Designing a minibinder against arsenate reductase

Our target is arsenate reductase from Campylobacterales.

Target sequence: MKLYGIINCGSVKKAMNFLDSRHIKYEFIDLKKQPPHIDKITSWVKKAGVDVVLNTKGMTYKKLSLAKENLTQEQKIQKMSEFPLLIKRPVIEYNENLIIGFDEIHYQNIFG

Starting binder sequence: QNDSELYLELLKAIEEYDVEDMTMNDFDDQREELRDMRDEFTRRELRKLLKKLKKQKKKHKKLMKKLKKKKKKKKQ

A model of the two together, with the target as the first chain:
Amino acid sequence: MKLYGIINCGSVKKAMNFLDSRHIKYEFIDLKKQPPHIDKITSWVKKAGVDVVLNTKGMTYKKLSLAKENLTQEQKIQKMSEFPLLIKRPVIEYNENLIIGFDEIHYQNIFG
Amino acid sequence: QNDSELYLELLKAIEEYDVEDMTMNDFDDQREELRDMRDEFTRRELRKLLKKLKKQKKKHKKLMKKLKKKKKKKKQ
């Protein structure tokens, strides 16, 4: 199981605390130090939809003024590959499952 | 010298937040993002952005407290 995020992010801390409390093992991947390849981001967008993967609430989205641009899905994927902080956090990958963001009820349903 | 359209644009965006639509995680994540952008701003500009974000976070906390109290009174 892989968990992508930023260590100081509140949602990532909550997700890691949830998994640790249940003794669930995962590999942490820092989005800044090990940015995901565009092929990985493309697969996430195909599974979850670009509006689920793209972080529109962050400072990076505002810095790049992306709300003023009519970006296609492919252009949004390209931007996320260039600026990994445009990706919502955390992203959990295991087997065929993709889980984006932290929601305690959703985590309880998945992880028990 | 970075007399900075980016700074003014971000400052305006933070000032215009609808704080009830934010979460504590949003504020914490944005603080870390601003710190990562330190090379985009003067030290003064970054300090002002962080200060404004903290002000909006406090406004959010106050609002959430008021909504909690109102909900409690309605149940009684």
């Amino acid at each position: 199981m892989k968990l992508y995020g930023i260590i100081n992010c509140g949602s990532v801390k909550k997700a890691m605390n949830f998994l640790d409390s249940r003794h669930i093992k995962y590999e942490f991947i820092d989005l800044k130090k090990q940015p995901p390849h565009i092929d990985k981001i493309t697969s996430w967008v195909k599974k979850a939809g670009v509006d689920v993967v793209l972080n529109t609430k962050g400072m990076t989205y505002k810095k790049l003024s992306l709300a003023k641009e009519n970006l296609t899905q492919e252009q949004k994927i390209q931007k996320m590959s260039e600026f990994p902080l445009l990706i919502k956090r955390p992203v959990i990958e295991y087997n065929e499952n993709l889980i984006i963001g932290f929601d305690e009820i959703h985590y309880q349903n998945i992880f028990g | 010298q970075n007399d900075s359209e980016l700074y003014l644009e971000l400052l305006k965006a933070i000032e215009e937040y609808d704080v009830e639509d934010m979460t504590m995680n949003d504020f914490d994540d944005q603080r870390e993002e601003l710190r990562d952008m330190r090379d985009e701003f003067t030290r003064r500009e970054l300090r002002k952005l962080l200060k404004k974000l903290k002000k909006q976070k406090k406004k959010h906390k106050k609002l959430m407290k008021k909504l909690k109290k109102k909900k409690k009174k309605k149940k009684q």

Every structure and binding outcome here is a computer prediction, and none has been measured.

We begin with Glu33Gln, in the binder's second helix, and predicted binding is reduced. Glu33 rests against target Gly58 and Met59, hydrogen bonding to the backbone of Met59 and Thr60 and to the Thr60 side chain. With glutamine, the binder cannot be placed reliably. A carboxylate probably suits these donors better than a neutral amide. The starting design remains the parent sequence, the best so far, on which each round builds.

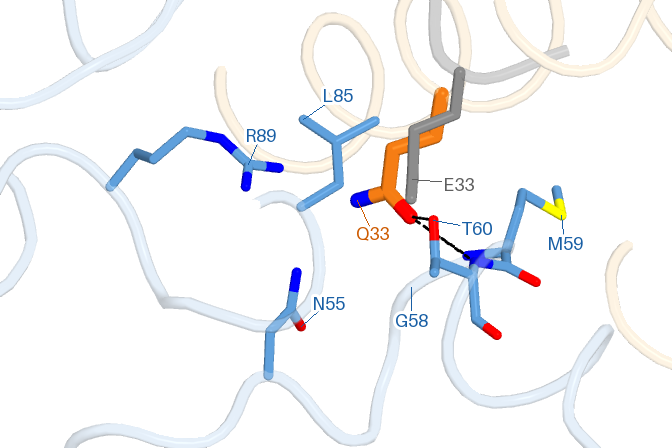
Glu33Gln, with the old side chain gray, the new one orange, and target residues including Gly58, Met59 and Thr60 blue. In every panel, a dashed line is a polar contact in that particular model; a bond that most other predictions lack is treated as absent in the text.

Round two makes Tyr17Phe in the binder's loop, and predicted binding is essentially unchanged. Tyrosine leans on target Lys62, while phenylalanine touches both Lys62 and Met59. Elsewhere, binder Glu9 loses its salt bridge to target Lys68. The hydroxyl seems dispensable at this stage, but with nothing gained, tyrosine stays.

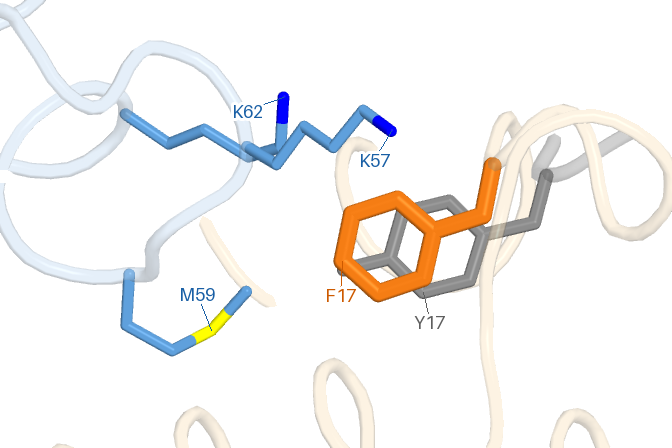
Tyr17Phe beside target Lys57, Met59 and Lys62.

Next comes Tyr17Leu/Asp26Gly/Glu40Ser, and computed binding goes down sharply. These changes remove the ring against target Lys62 and the acids paired with target Lys57 and Lys63, and no dependable bound structure emerges. Lost charge pairing could be responsible, as could glycine loosening the helix, but we cannot separate the effects. None is kept.

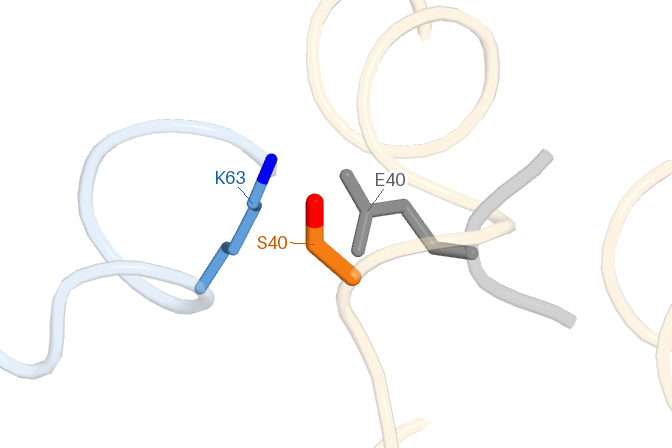
Glu40Ser near target Lys63, with the variant overlaid on the parent's pose.

Leu6Trp, in the first helix, is expected to reduce affinity. Leucine lies against target Lys63, whose side chain offers a stretch of hydrocarbon below its charge. The tryptophan variant has no trustworthy placement, so we can only suspect that the large ring fits poorly. Leucine stays.

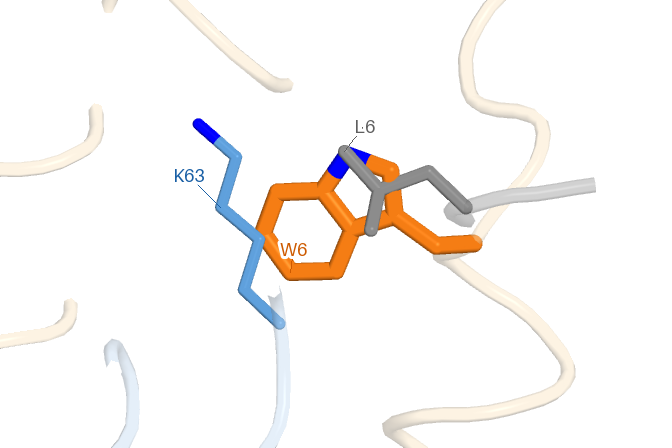
Leu6Trp next to target Lys63.

In round five, Leu34Glu is predicted to be severely damaging. This second-helix leucine nestles against target Met59, and with glutamate the binding arrangement becomes uncertain. Trading a greasy partner for a charged one probably spoils the packing around the methionine, and the change is dropped.

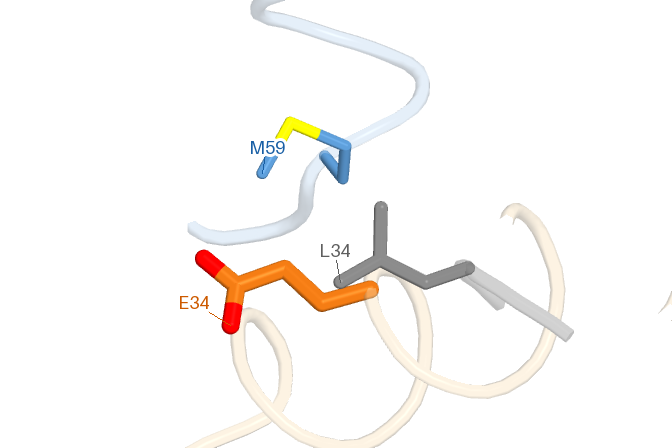
Leu34Glu beside target Met59.

Now take Asp36Glu, which is expected to enhance affinity. Aspartate on the second helix already forms a salt bridge with target Lys32. Glutamate keeps it and also packs against target Lys32 and Leu85, although binder Glu9 lets go of target Ser65 and Lys68. The extra methylene seems to add useful reach while preserving the charge. Glu36 enters the parent sequence.

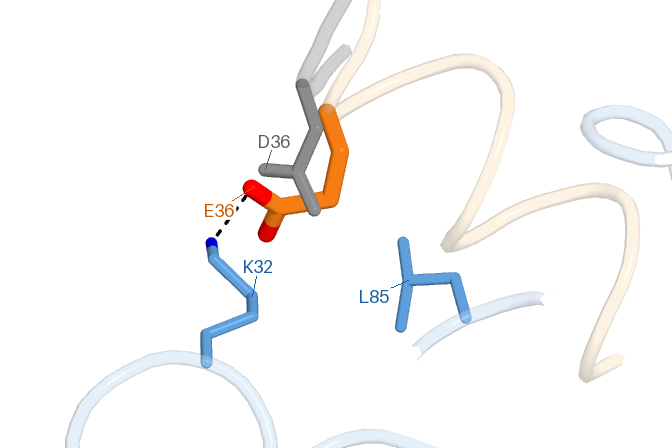
Asp36Glu with target Lys32 and Leu85.

Back in the loop, with Asp21Asn, computed binding goes down. Both residues use their own backbone to hydrogen bond to target Lys57, so the contacts do not explain the loss. We keep aspartate.

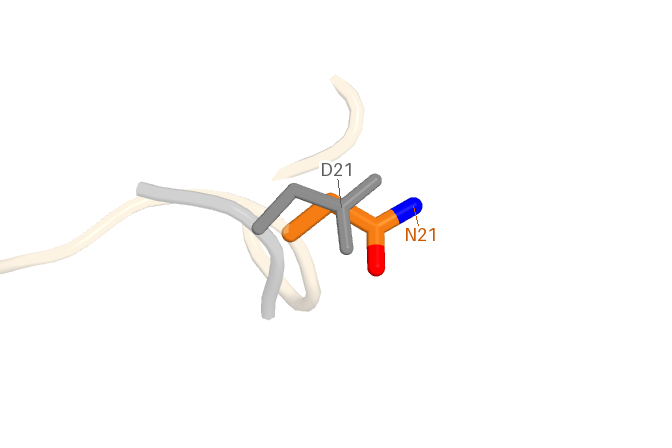
Asp21Asn, with no target residue near enough to be drawn.

Round eight brings Glu32Ser, and predicted binding is improved. On the second helix, glutamate lies against target Asn8, whereas serine sits against target Ile6 and Cys9. Binder Asp21 gains a salt bridge to target Lys57, and binder Asp28 meets target Gly10, while hydrogen bonds around target Ser11 and Lys14 rearrange. A smaller residue may let the helix settle more comfortably against this target loop. Ser32 joins Glu36 in the parent sequence.

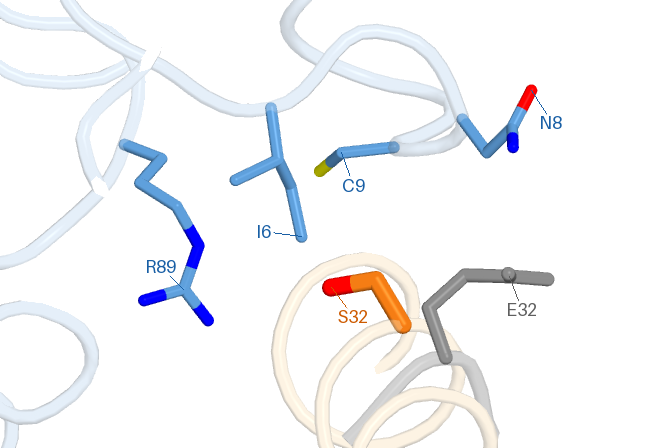
Glu32Ser among target Ile6, Asn8, Cys9 and Arg89.

With Asp21Glu/Asp28Glu/Glu36Arg, predicted binding is greatly reduced. The original acids pair with target Lys57, Lys14 and Lys32 respectively, and the variant's contacts cannot be assigned with confidence. Arginine facing a lysine suggests repulsion, but lengthening binder Asp28 could also disturb its hydrogen bonds to target Ser11. The blame stays unresolved, and the set is discarded.

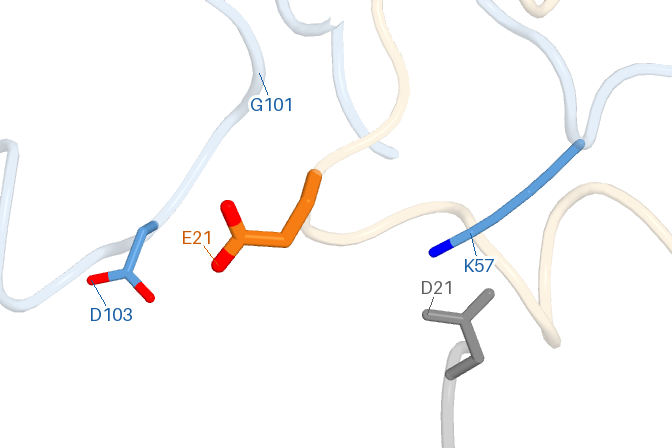
Asp21Glu near target Lys57, Gly101 and Asp103, with the variant superimposed on the parent's pose.

Round ten, Glu9Gln/Asp28Ser/Glu40Ser, is expected to reduce affinity substantially. Binder Glu9 has no consistent partner by now, but Asp28 engages target Gly10, Ser11 and Lys14, and binder Glu40 pairs with target Lys63. The variant finds no convincing position on the target. Stripping away acids that face lysines is a plausible cause, though no change is isolated. The parent sequence stands.

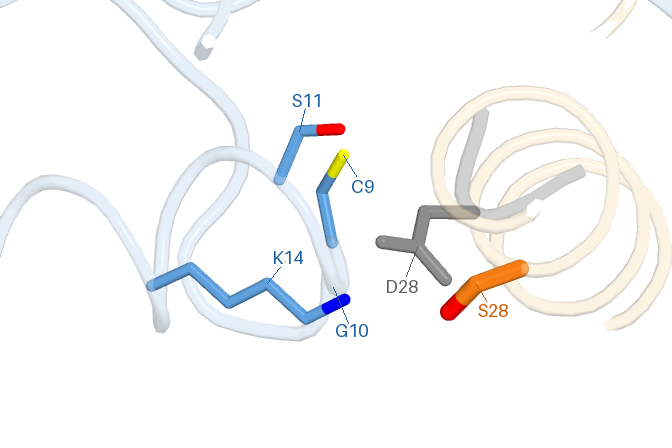
Asp28Ser with target Cys9, Gly10, Ser11 and Lys14.

For Leu10Phe, in the first helix, computed binding goes down steeply. Leucine touches target Met59 and Lys62; phenylalanine keeps Met59 but exchanges Lys62 for Lys63. Farther away, contacts shift both ways, and the losses include the salt bridge from binder Asp21 to target Lys57. The rigid ring may nudge the whole binder out of register, so leucine is retained.

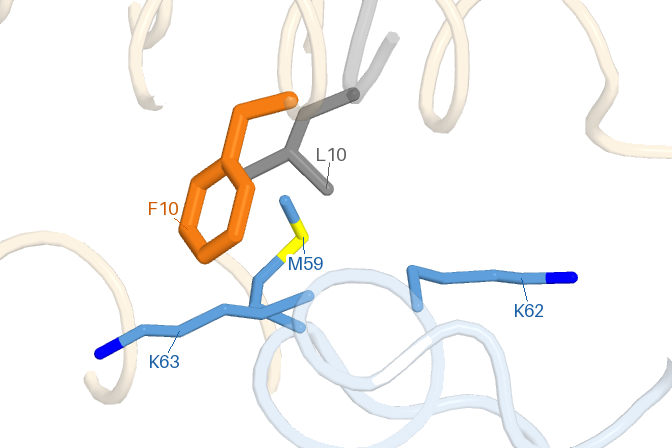
Leu10Phe against target Met59, Lys62 and Lys63.

Leu6Asp is predicted to be damaging. Aspartate still touches target Lys63, as leucine does, but forms no salt bridge with it. Among other shifts, binder Asp28 loses its pairing with target Lys14. Taken with the tryptophan result, this suggests that position 6 prefers a moderately sized hydrophobic group, even beside a lysine. We leave the change behind.

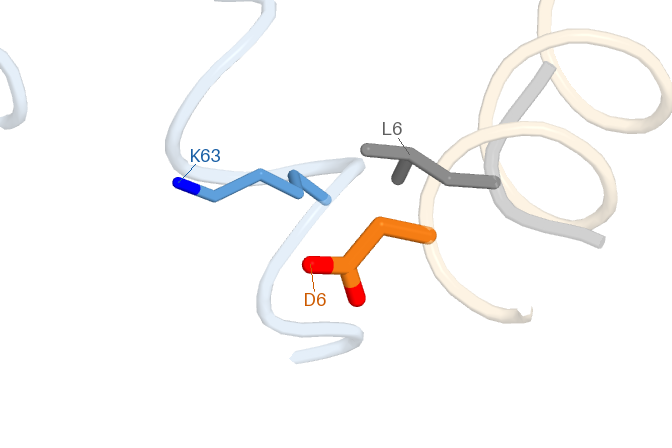
Leu6Asp beside target Lys63.

Round thirteen tries Leu34Ala, and predicted binding is strongly reduced. The leucine that covers target Met59 shrinks to a methyl group, and the model no longer settles on a complex. Alanine adds no charge yet fares badly, like glutamate, which points to the hydrophobic bulk itself as important. Leu34 stays.

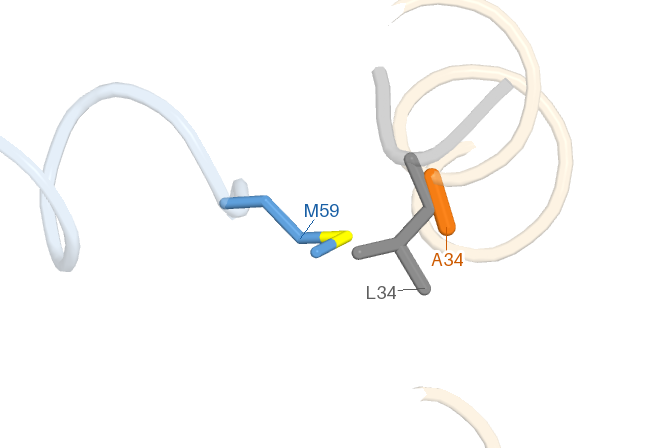
Leu34Ala next to target Met59.

With Glu9Lys/Asp29Asn/Gln30Met, computed binding goes up by a wide margin. Binder position 9, previously without a stable contact, now hydrogen bonds to target Ser65 and the backbone of Lys63. Binder Asn29 gives up aspartate's salt bridge to target Arg89 but adds a hydrogen bond to that residue's backbone, keeping the bond to target Asn55. An amide can donate a hydrogen bond where a carboxylate cannot, which may explain the switch.

Binder Met30 loses glutamine's hydrogen bond to the target Lys57 backbone but stays against target Met59, offering it a greasier neighbor. Meanwhile, binder Tyr17 gains contacts with target Lys57 and Lys62, and binder Asp21 loses its salt bridge. We cannot credit any single change, and all three enter the parent sequence.

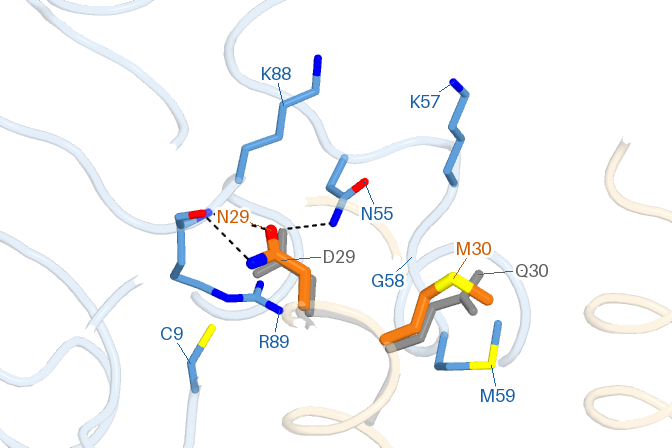
Asp29Asn and Gln30Met amid target residues including Asn55, Lys57, Met59 and Arg89.

Asn29Ala/Glu33Asp/Glu40Asn is expected to reduce affinity. Alanine keeps only its own backbone's hydrogen bond to target Arg89, losing asparagine's other contacts there and with target Asn55. Binder Asp33 preserves glutamate's hydrogen bonds and its salt bridge to target Arg89, with less packing. Binder Asn40 merely grazes target Lys63, where there was a salt bridge. The polar contacts lost at positions 29 and 40 are plausible causes, and none of the changes is adopted.

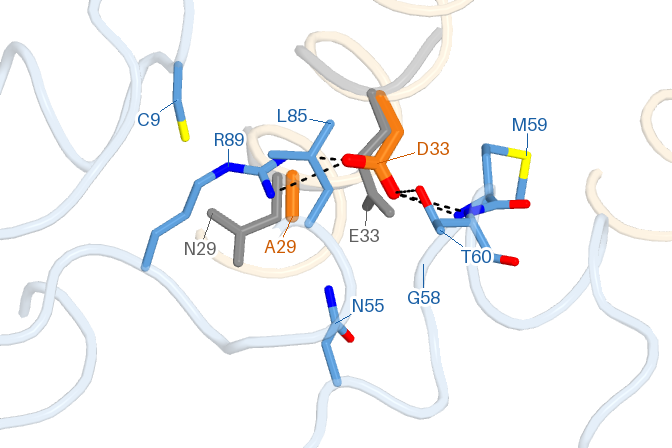
Glu33Asp and Asn29Ala near target Asn55, Met59, Thr60 and Arg89.

In round sixteen, Asp21Lys is predicted to be tolerated, with no clear gain. The backbone hydrogen bond to target Lys57 survives the charge reversal. So this parent sequence seems not to need an acid here, although asparagine fared worse in an earlier one. Asp21 remains.

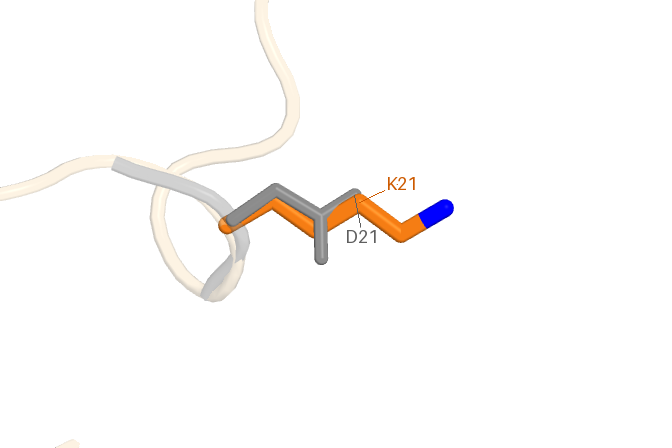
Asp21Lys, with no target residue close enough to show.

For Tyr17Ile/Met24Glu/Glu33Asp, predicted binding is about the same. Isoleucine loses tyrosine's hold on target Lys57 and only brushes Lys62. Binder position 24 goes from glancing contact with target Ser11 and Lys14 to a salt bridge with Lys14. Binder Asp33 again keeps glutamate's polar contacts while packing less. Gains and losses may cancel, or each may be small, and the set is not carried forward.

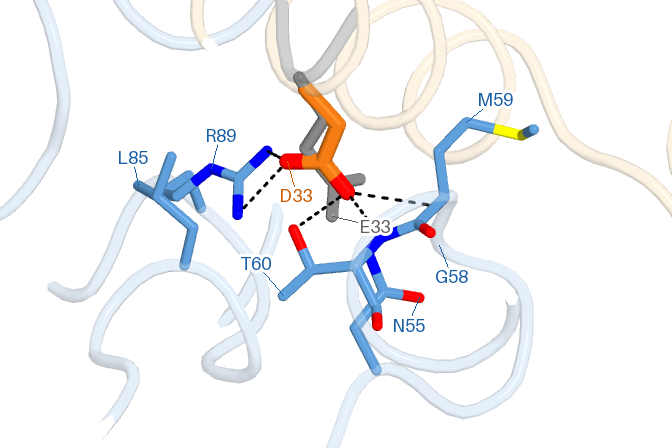
Glu33Asp with target Gly58, Met59, Thr60 and Arg89.

The best design overall is therefore the one from round fourteen. It carries Glu9Lys/Asp29Asn/Gln30Met/Glu32Ser/Asp36Glu, its interface is modelled with confidence, and its predicted binding is greatly improved over the start.

Final binder sequence: QNDSELYLKLLKAIEEYDVEDMTMNDFDNMRSELREMRDEFTRRELRKLLKKLKKQKKKHKKLMKKLKKKKKKKKQ

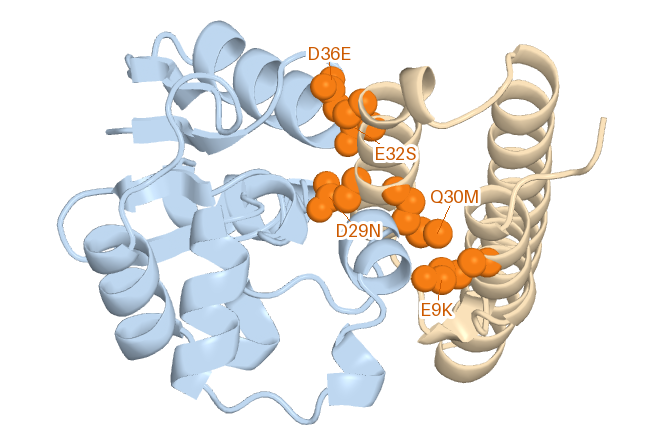
The whole final complex, with the target pale blue, the binder pale orange and side chains that differ from the start as orange spheres.

So what does this target want? The predictions favor a hydrophobic cradle around target Met59, built from binder Leu10, Ile14, Met30, Leu34 and Met37, with binder Leu6 alongside target Lys63. Leucine outperforms every alternative tried at positions 6, 10 and 34.

Around that cradle, they favor acids facing the target's basic residues: binder Asp26, Asp28, Glu36 and Glu40 meet target Lys57, Lys14, Lys32 and Lys63 respectively, though the evidence at 26, 28 and 40 comes from combined changes. Binder position 33 appears to need a carboxylate for the backbone of target Met59 and Thr60, position 36 prefers glutamate's longer reach, and position 32 does better with a small serine. Binder Lys9, Asn29 and Met30 are predicted to be advantageous as a group, while position 17 allows some variation.

The predictions argue against large rings at binder positions 6 and 10, an acid at 6 or 34, shrinking 34, neutralizing 33, and removing several lysine-facing acids at once.